# Substitutions in a minibinder against a TlpA family disulfide reductase

The starting design was a 76-residue minibinder that laid two helices against a TlpA family protein disulfide reductase from Flavobacteriia.

Target sequence: MKKFITTFFLLTFLFPVFSQESEFPDISIPDLNGNRVNIKSLSTEGKPVVLAFWATWCGPCMLELNAINDKMDDWKSETDFKFYAISLDDSKTVGRVQPMVNGKGWEFDILLDTNNDLKRLLNFSTPPFTVIVKDGKILYRHVGYQPGAEDNLYEQIKGVVN

Starting binder sequence: MSKEEKLEELKKLFEELKEAFDVRDAADDAYEALKKAFPDDKELQKAAYAAYMRVNKILDKIQDEISELIDEVEAQ

Folding the sequences together gives this model.
Amino acid sequence: MKKFITTFFLLTFLFPVFSQESEFPDISIPDLNGNRVNIKSLSTEGKPVVLAFWATWCGPCMLELNAINDKMDDWKSETDFKFYAISLDDSKTVGRVQPMVNGKGWEFDILLDTNNDLKRLLNFSTPPFTVIVKDGKILYRHVGYQPGAEDNLYEQIKGVVN
Amino acid sequence: MSKEEKLEELKKLFEELKEAFDVRDAADDAYEALKKAFPDDKELQKAAYAAYMRVNKILDKIQDEISELIDEVEAQ
Repeated sequence: MKKFITTFFLLTFLFPVFSQESEFPDISIPDLNGNRVNIKSLSTEGKPVVLAFWATWCGPCMLELNAINDKMDDWKSETDFKFYAISLDDSKTVGRVQPMVNGKGWEFDILLDTNNDLKRLLNFSTPPFTVIVKDGKILYRHVGYQPGAEDNLYEQIKGVVN
Repeated sequence: MSKEEKLEELKKLFEELKEAFDVRDAADDAYEALKKAFPDDKELQKAAYAAYMRVNKILDKIQDEISELIDEVEAQ
């Protein structure tokens, strides 16, 4: 029992170094009008920032963002958070972003990661990809989408707002 | 295939991609309508999701072909 307690204490002491929450990258990316936004800074302003990475070529992303858009008014009426859909479309496909947002009737804010710099810094391969950022730290990461997953996302948003 | 022939094939592939996006948009609308009409039928929604994903495989294939052909043109 003493040896087990000592081993657990030593591992716990080492784990704070390895279990620190991931810092969100300190970079600015543009919106559709070219205005630059720094998510890390926004996430320190008293509410979490929810990011949904997508692209015009990403089919599952369409279903996810449709579902989020349909529920956004209800979610915002109950819970205080910011939301951005971040396009991974590159210079060859970014011209499709604004028309697709207009055609889908999405009302949330759009940012562009055209060079995929933010994608690389966050170390994920393919959209859909979702993170929740608060006080400059990544508190939630999720890869992919299946129908109904938006409800779990909302539970996670509520969990970090407190 | 010559560089000029590759560039002409690229134009054709971009036109096919535009059409494939129109098909996906129609499939997306159909999926949303089905989900709204049958909100409790999860097996039907699963089948509709699978069909939607097959449409997306067509898009992926066209995009892969475009990417490969661009790489070939740039290597010349």

All structures and binding effects described here were computed, and none was measured in a laboratory.

On the binder's first helix, F21 rested against target W57 and R96, while R24 hydrogen-bonded to the backbone of target T56. Binder D25 and D28 formed salt bridges with target K104, and binder Y31 covered target L63. From the second helix, Y49, Y52, M53 and N56 gathered around target G59, P60 and L63.

Each step was compared with the parent, meaning the best design up to that point, and substitutions were carried forward only when the variant surpassed it.

## Step 1: E32→D

Binder E32 lay against target N66, close to the like charge of target D70. Shortening it to aspartate was predicted to be beneficial, and the variant became the parent. D32 left N66 but remained near D70, and binder K35 gained a salt bridge with target E150. That new pair may have helped, since the like charges were still neighbours.

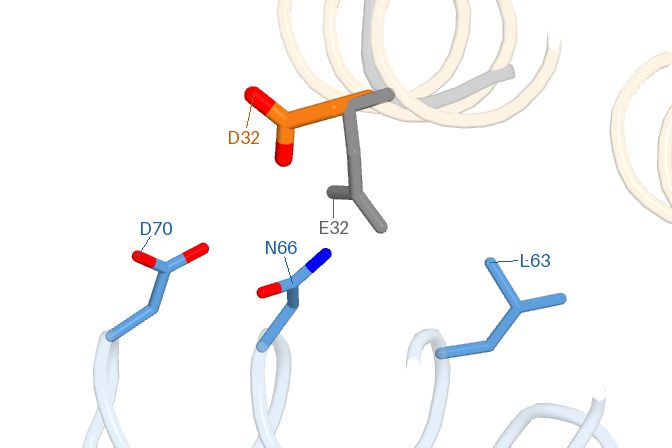
E32→D, with the old side chain in gray, the new one in orange, and target L63, N66 and D70 in blue. These views use one predicted model apiece and draw its polar contacts as dashes; the text goes by what most predictions agree on, which may be fewer bonds.

## Step 2: D60→Q

Binder D60, on the second helix, only grazed target W57. With glutamine in its place, predicted binding was stronger, and the substitution was kept. Q60 hydrogen-bonded to the backbone of W57, and binder I70 came against target K92. The longer, neutral amide can donate a hydrogen bond, which probably suited this loop better than a carboxylate.

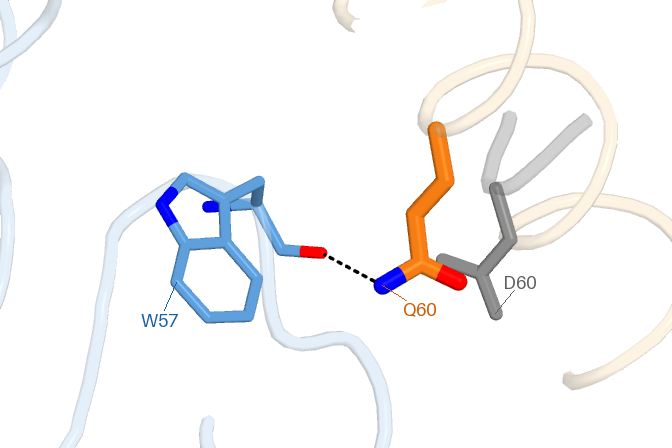
D60→Q beside target W57.

## Step 3: Q63→H

Histidine replaced binder Q63, which had hydrogen-bonded to target R96. The variant was far superior by the score and became the parent. H63 settled against target W57, as did binder F21 and Q60, and binder D28 met target M62. Salt bridges from binder K35 and D71 to target E150 and K92 were lost. Closer packing around the tryptophan apparently outweighed these losses.

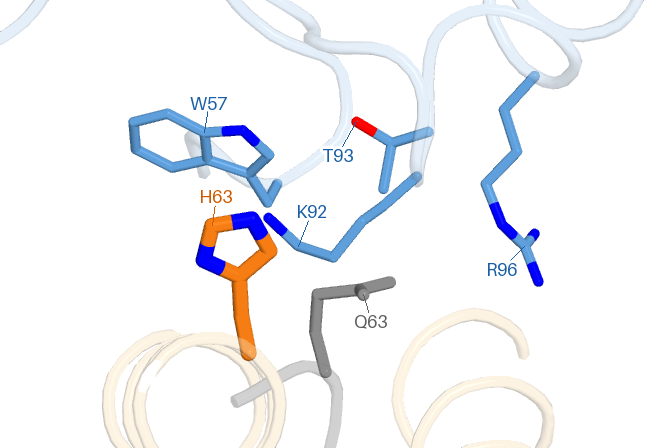
Q63→H among target W57, K92, T93 and R96.

## Step 4: D28→F + N56→D

Binder D28 touched target M62 and paired with target K104, while binder N56 hydrogen-bonded to the backbone of target G59. Changing them to phenylalanine and aspartate was predicted to be strongly deleterious. No reliable bound arrangement emerged. Losing a salt bridge and placing a charge near the backbone were both plausible causes, but their effects could not be separated.

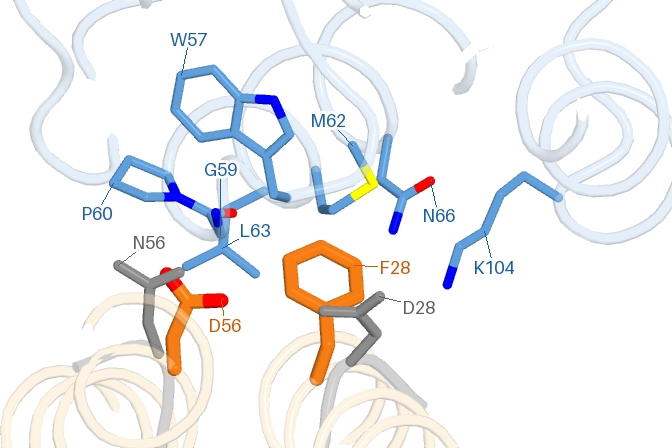
D28→F + N56→D laid onto the parent's pose, with target residues including G59, M62, N66 and K104.

## Step 5: F21→Y

Tyrosine added a hydroxyl to binder F21, whose ring sat among target T56, W57, R96 and M100. The variant was expected to be a weaker binder. Y21 hydrogen-bonded to T56 but no longer touched W57, and binder S67 lost its hydrogen bond to target K92. Accommodating the hydroxyl may have drawn the ring away from the tryptophan.

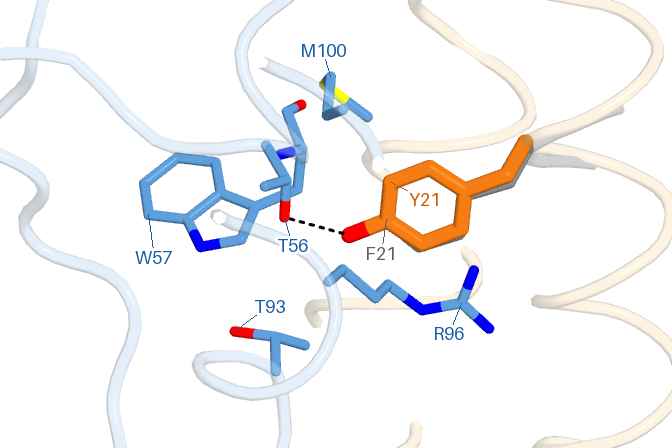
F21→Y among target T56, W57, T93, R96 and M100.

## Step 6: Y31→A

Binder Y31, which covered target L63, was cut back to alanine. Predicted binding was weaker. A31 made no lasting contact, binder D28 shifted from target M62 to N66, and binder D29 paired with target K104. The added polar contacts seemingly did not repay the loss of a ring against leucine.

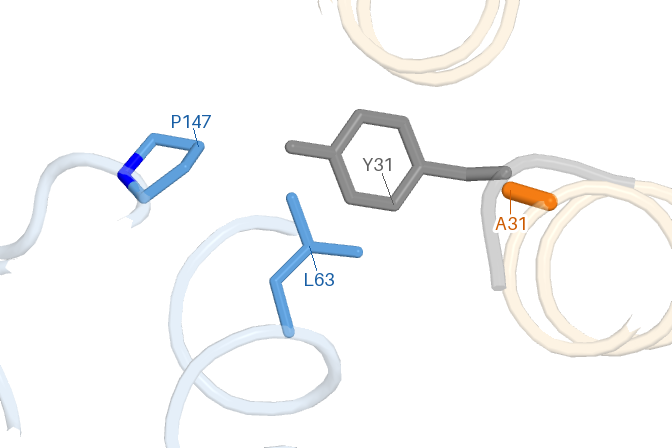
Y31→A near target L63 and P147.

## Step 7: S67→K

Binder S67 hydrogen-bonded to target K92. Lysine in its place was predicted to be neutral, so the parent stood. K67 found no steady partner, while binder K35 regained its salt bridge with target E150. Either the serine's bond mattered little or the salt bridge offset its loss.

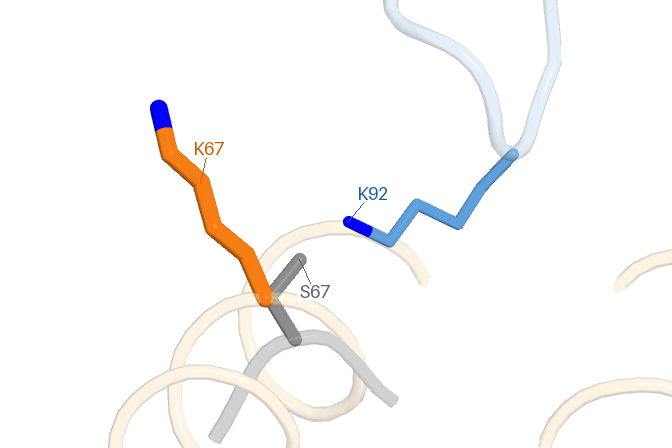
S67→K beside target K92.

## Step 8: D32→E + N56→S

Binder D32, near target D70, reverted to glutamate, and binder N56, bonded to the backbone of target G59, became serine. The pair was superior by the score, and both were carried forward. E32 lay against target N66 and hydrogen-bonded to it, though still near D70. Binder D28 also bonded to N66, leaving target M62, while S56 only brushed G59. The bonds to N66 may have helped, but aspartate had been favored in step 1, and neither substitution could be credited alone.

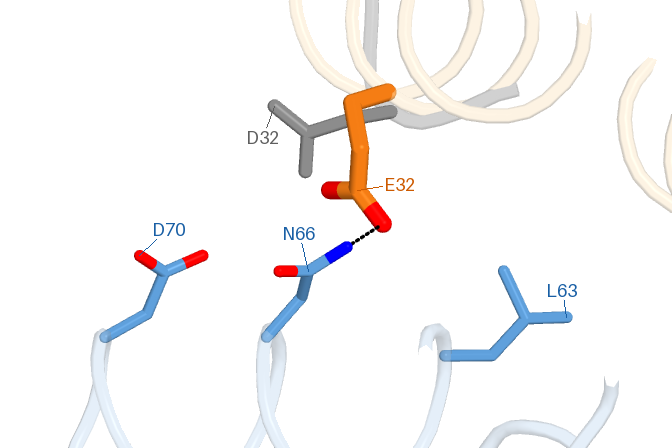
D32→E near target L63, N66 and D70.

## Step 9: F21→D + E32→H

Aspartate replaced binder F21, which contacted target T56, W57, R96 and M100, and histidine replaced binder E32, a partner of target N66. Predicted binding was much weaker. The model could not place the variant with confidence. Exchanging a well-packed ring for a short, charged group was a likely cause, although the histidine may have contributed.

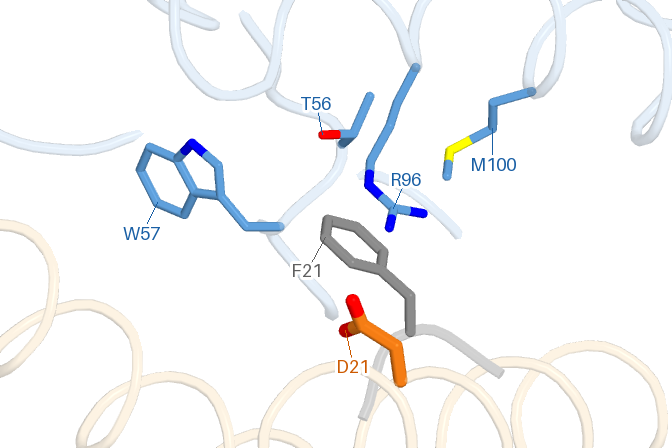
F21→D laid onto the parent's pose, with target T56, W57, R96 and M100.

## Step 10: K57→A

Binder K57 had no persistent contact with the target. Its alanine variant was about level by the score and was not adopted. A57 likewise had no partner, consistent with a position outside the interface.

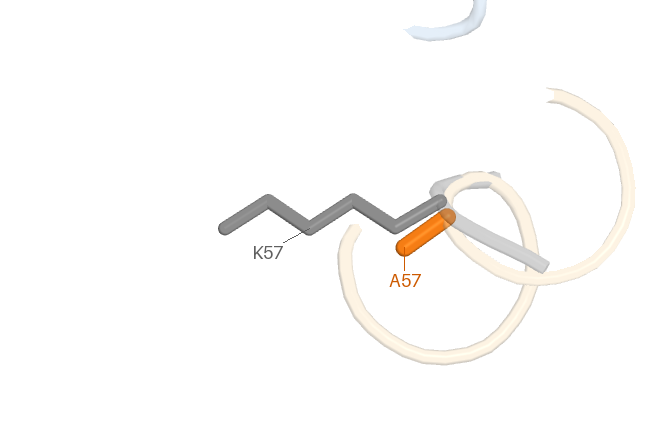
K57→A, with no target residue near enough to be drawn.

## Step 11: F21→R

Arginine was placed at binder position 21, where phenylalanine touched target T56, W57, R96 and M100. This variant was expected to be a much weaker binder. There was no dependable pose to inspect, but loss of the ring and repulsion from target R96 offered a reasonable explanation.

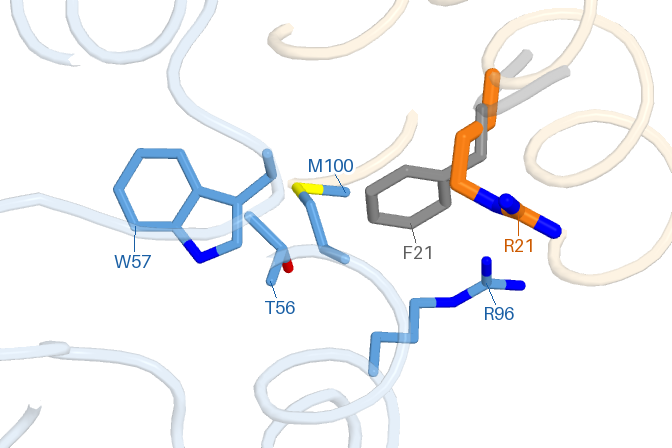
F21→R laid onto the parent's pose, with target T56, W57, R96 and M100.

## Step 12: F21→W

Binder F21, in the same pocket beside target W57, was enlarged to tryptophan. The substitution was predicted to be deleterious. W21 bonded to the backbone of target T56 and touched target T93 and R96, but lost W57 and M100. Binder S67 also released target K92. The larger ring probably could not sit as phenylalanine had.

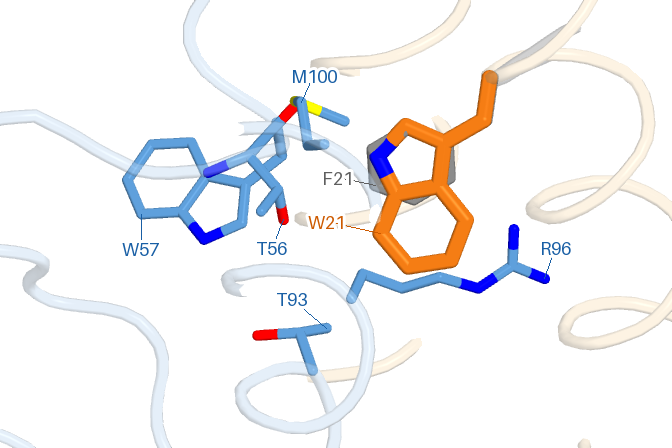
F21→W among target T56, W57, T93, R96 and M100.

## Step 13: F21→I

Isoleucine replaced the flat ring of binder F21 between target T56, W57, R96 and M100. The variant was inferior by the score. I21 retained only R96, which also gained a salt bridge from binder D22. Binder H63 lost its hydrogen bond to W57, and binder I66 and S67 lost their contacts with target K92. Hydrophobicity without the ring's shape appeared insufficient.

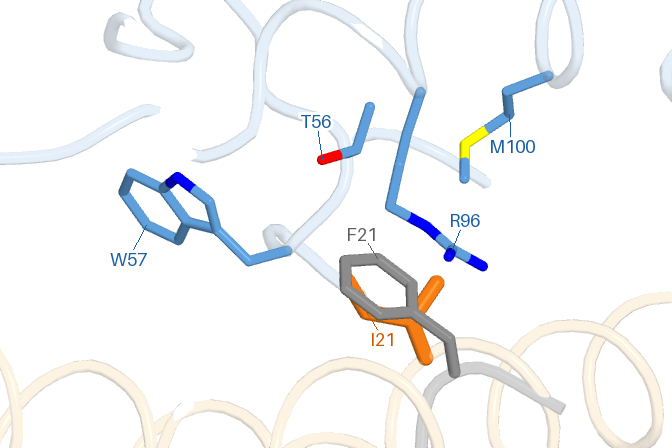
F21→I among target T56, W57, R96 and M100.

## Step 14: Y52→D

Binder Y52 lay over target G59 and L63 and hydrogen-bonded to the glycine's backbone. With aspartate there, predicted binding was weaker. D52 scarcely reached L63, and binder D28 lost its bond to target N66. Binder Y49 bonded to the backbone of target Y145 and binder M53 met L63, but these gains apparently could not replace the tyrosine.

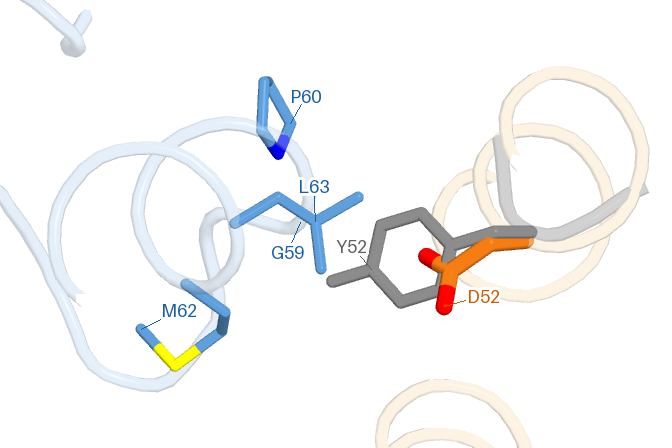
Y52→D near target G59, P60, M62 and L63.

## Step 15: I70→Q

Binder I70, by now only skimming target K92, became glutamine. The substitution was predicted to be neutral and was not kept. Q70 touched K92 just as lightly, suggesting that this peripheral position tolerated either polarity.

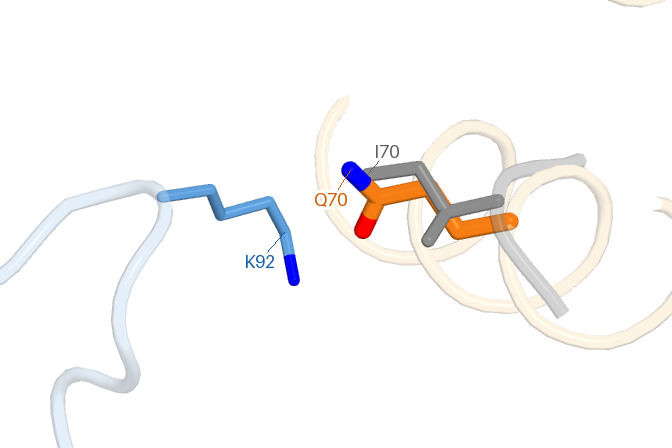
I70→Q beside target K92.

## Step 16: Y52→R

Arginine replaced binder Y52, the ring covering target G59 and L63. The variant was far inferior by the score, and its placement on the target was uncertain. Together with step 14, this suggested that a charge of either sign was a poor replacement for tyrosine on this largely nonpolar patch.

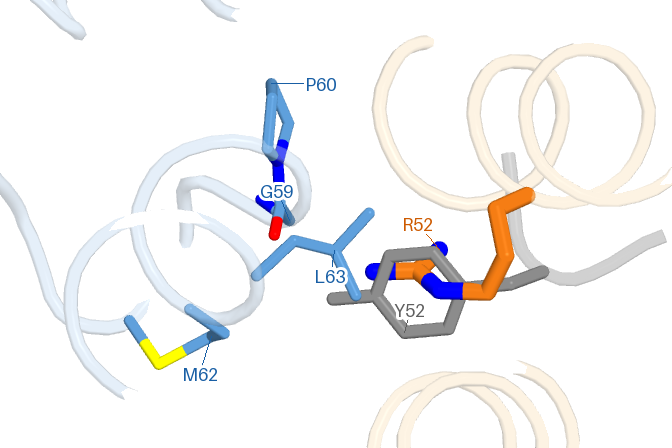
Y52→R laid onto the parent's pose, with target G59, P60, M62 and L63.

## Step 17: F21→E + E65→I

Glutamate replaced binder F21 in its pocket by target W57 and R96, and isoleucine replaced binder E65, which had no stable partner. The pair was predicted to be deleterious. E21 touched W57 and formed a salt bridge with R96, while I65 stayed uninvolved. Among other shifts, binder R24 left target M62 and bonded to the backbone of W57, and binder L59 lost W57. Loss of the ring was the likelier cause, perhaps softened by the salt bridge, though neither substitution was tested alone.

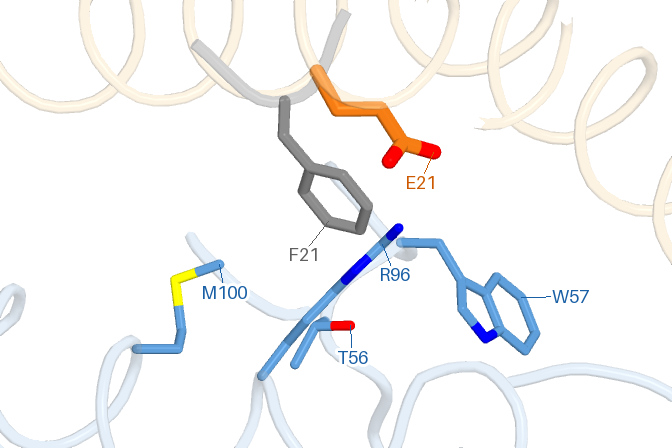
F21→E among target T56, W57, R96 and M100.

## Step 18: R24→N + Y31→W

Binder R24 bonded to the backbone of target T56 and lay along target M62, while binder Y31 covered target L63. With asparagine and tryptophan in their places, the design was expected to be a weaker binder. N24 lost its hold on the target, whereas W31 reached both L63 and target P147, and binder S56 bonded to the backbone of target G59. Losing the arginine's reach may have outweighed the gains, but the tryptophan could also have carried a cost.

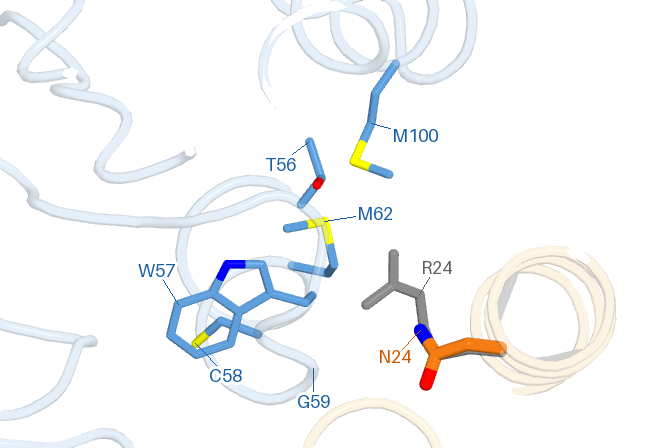
R24→N near target T56, W57, C58, G59, M62 and M100.

## Step 19: H63→Q

Binder H63, which in this parent touched and hydrogen-bonded to both target W57 and K92, reverted to glutamine. Predicted binding was much weaker. Q63 kept only its packing against W57, and binder F14, I66 and S67 all lost K92. In agreement with step 3, the histidine seemed to anchor this end of the interface.

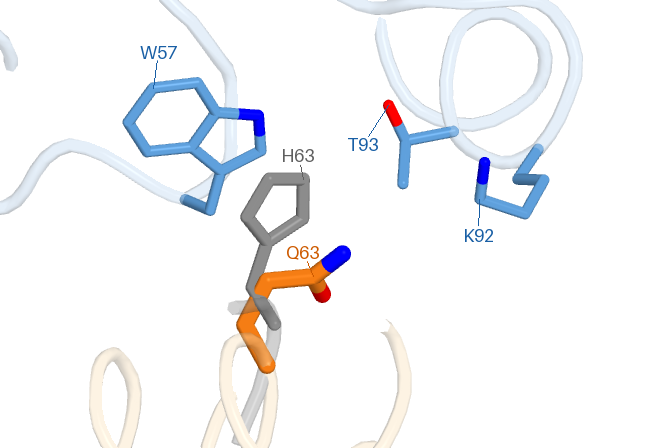
H63→Q among target W57, K92 and T93.

## The resulting design: N56→S + D60→Q + Q63→H

The best design was the variant from step 8, in which position 32 had returned to its original glutamate. It was expected to be a much stronger binder than the starting design, and its interface was modelled with confidence.

Final binder sequence: MSKEEKLEELKKLFEELKEAFDVRDAADDAYEALKKAFPDDKELQKAAYAAYMRVSKILQKIHDEISELIDEVEAQ

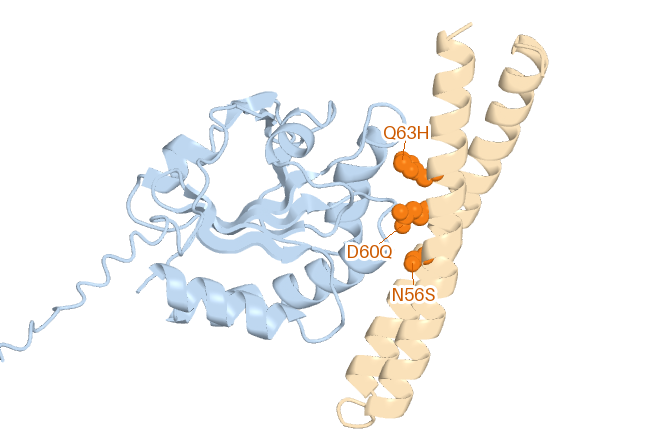
The final complex, with the target in pale blue, the binder in pale orange, and the side chains that differ from the start as orange spheres.

## What the target wanted from a binder

The predictions favored close packing around target W57, supplied by binder F21, L59, Q60 and H63. Histidine at 63, a compact ring able to hydrogen-bond, was far superior to glutamine in both directions of exchange, and position 60 preferred a neutral amide to aspartate. At 21, phenylalanine surpassed every alternative tried, whether larger, hydroxylated, branched or charged.

Over target G59 and L63, the predictions favored the aromatic side chains of binder Y31 and Y52, with Y49 and M53 packed nearby. The best design also retained a long arginine at 24 and acidic residues at 25, 28 and 32 facing target K104 and N66, although their separate worth, like that of serine at 56, was not established. Binder positions 57, 67 and 70 tolerated the substitutions tried. The changes to avoid were those that removed the rings at binder positions 21, 31, 52 and 63, particularly by putting a charge at 21 or 52 or giving up the histidine at 63.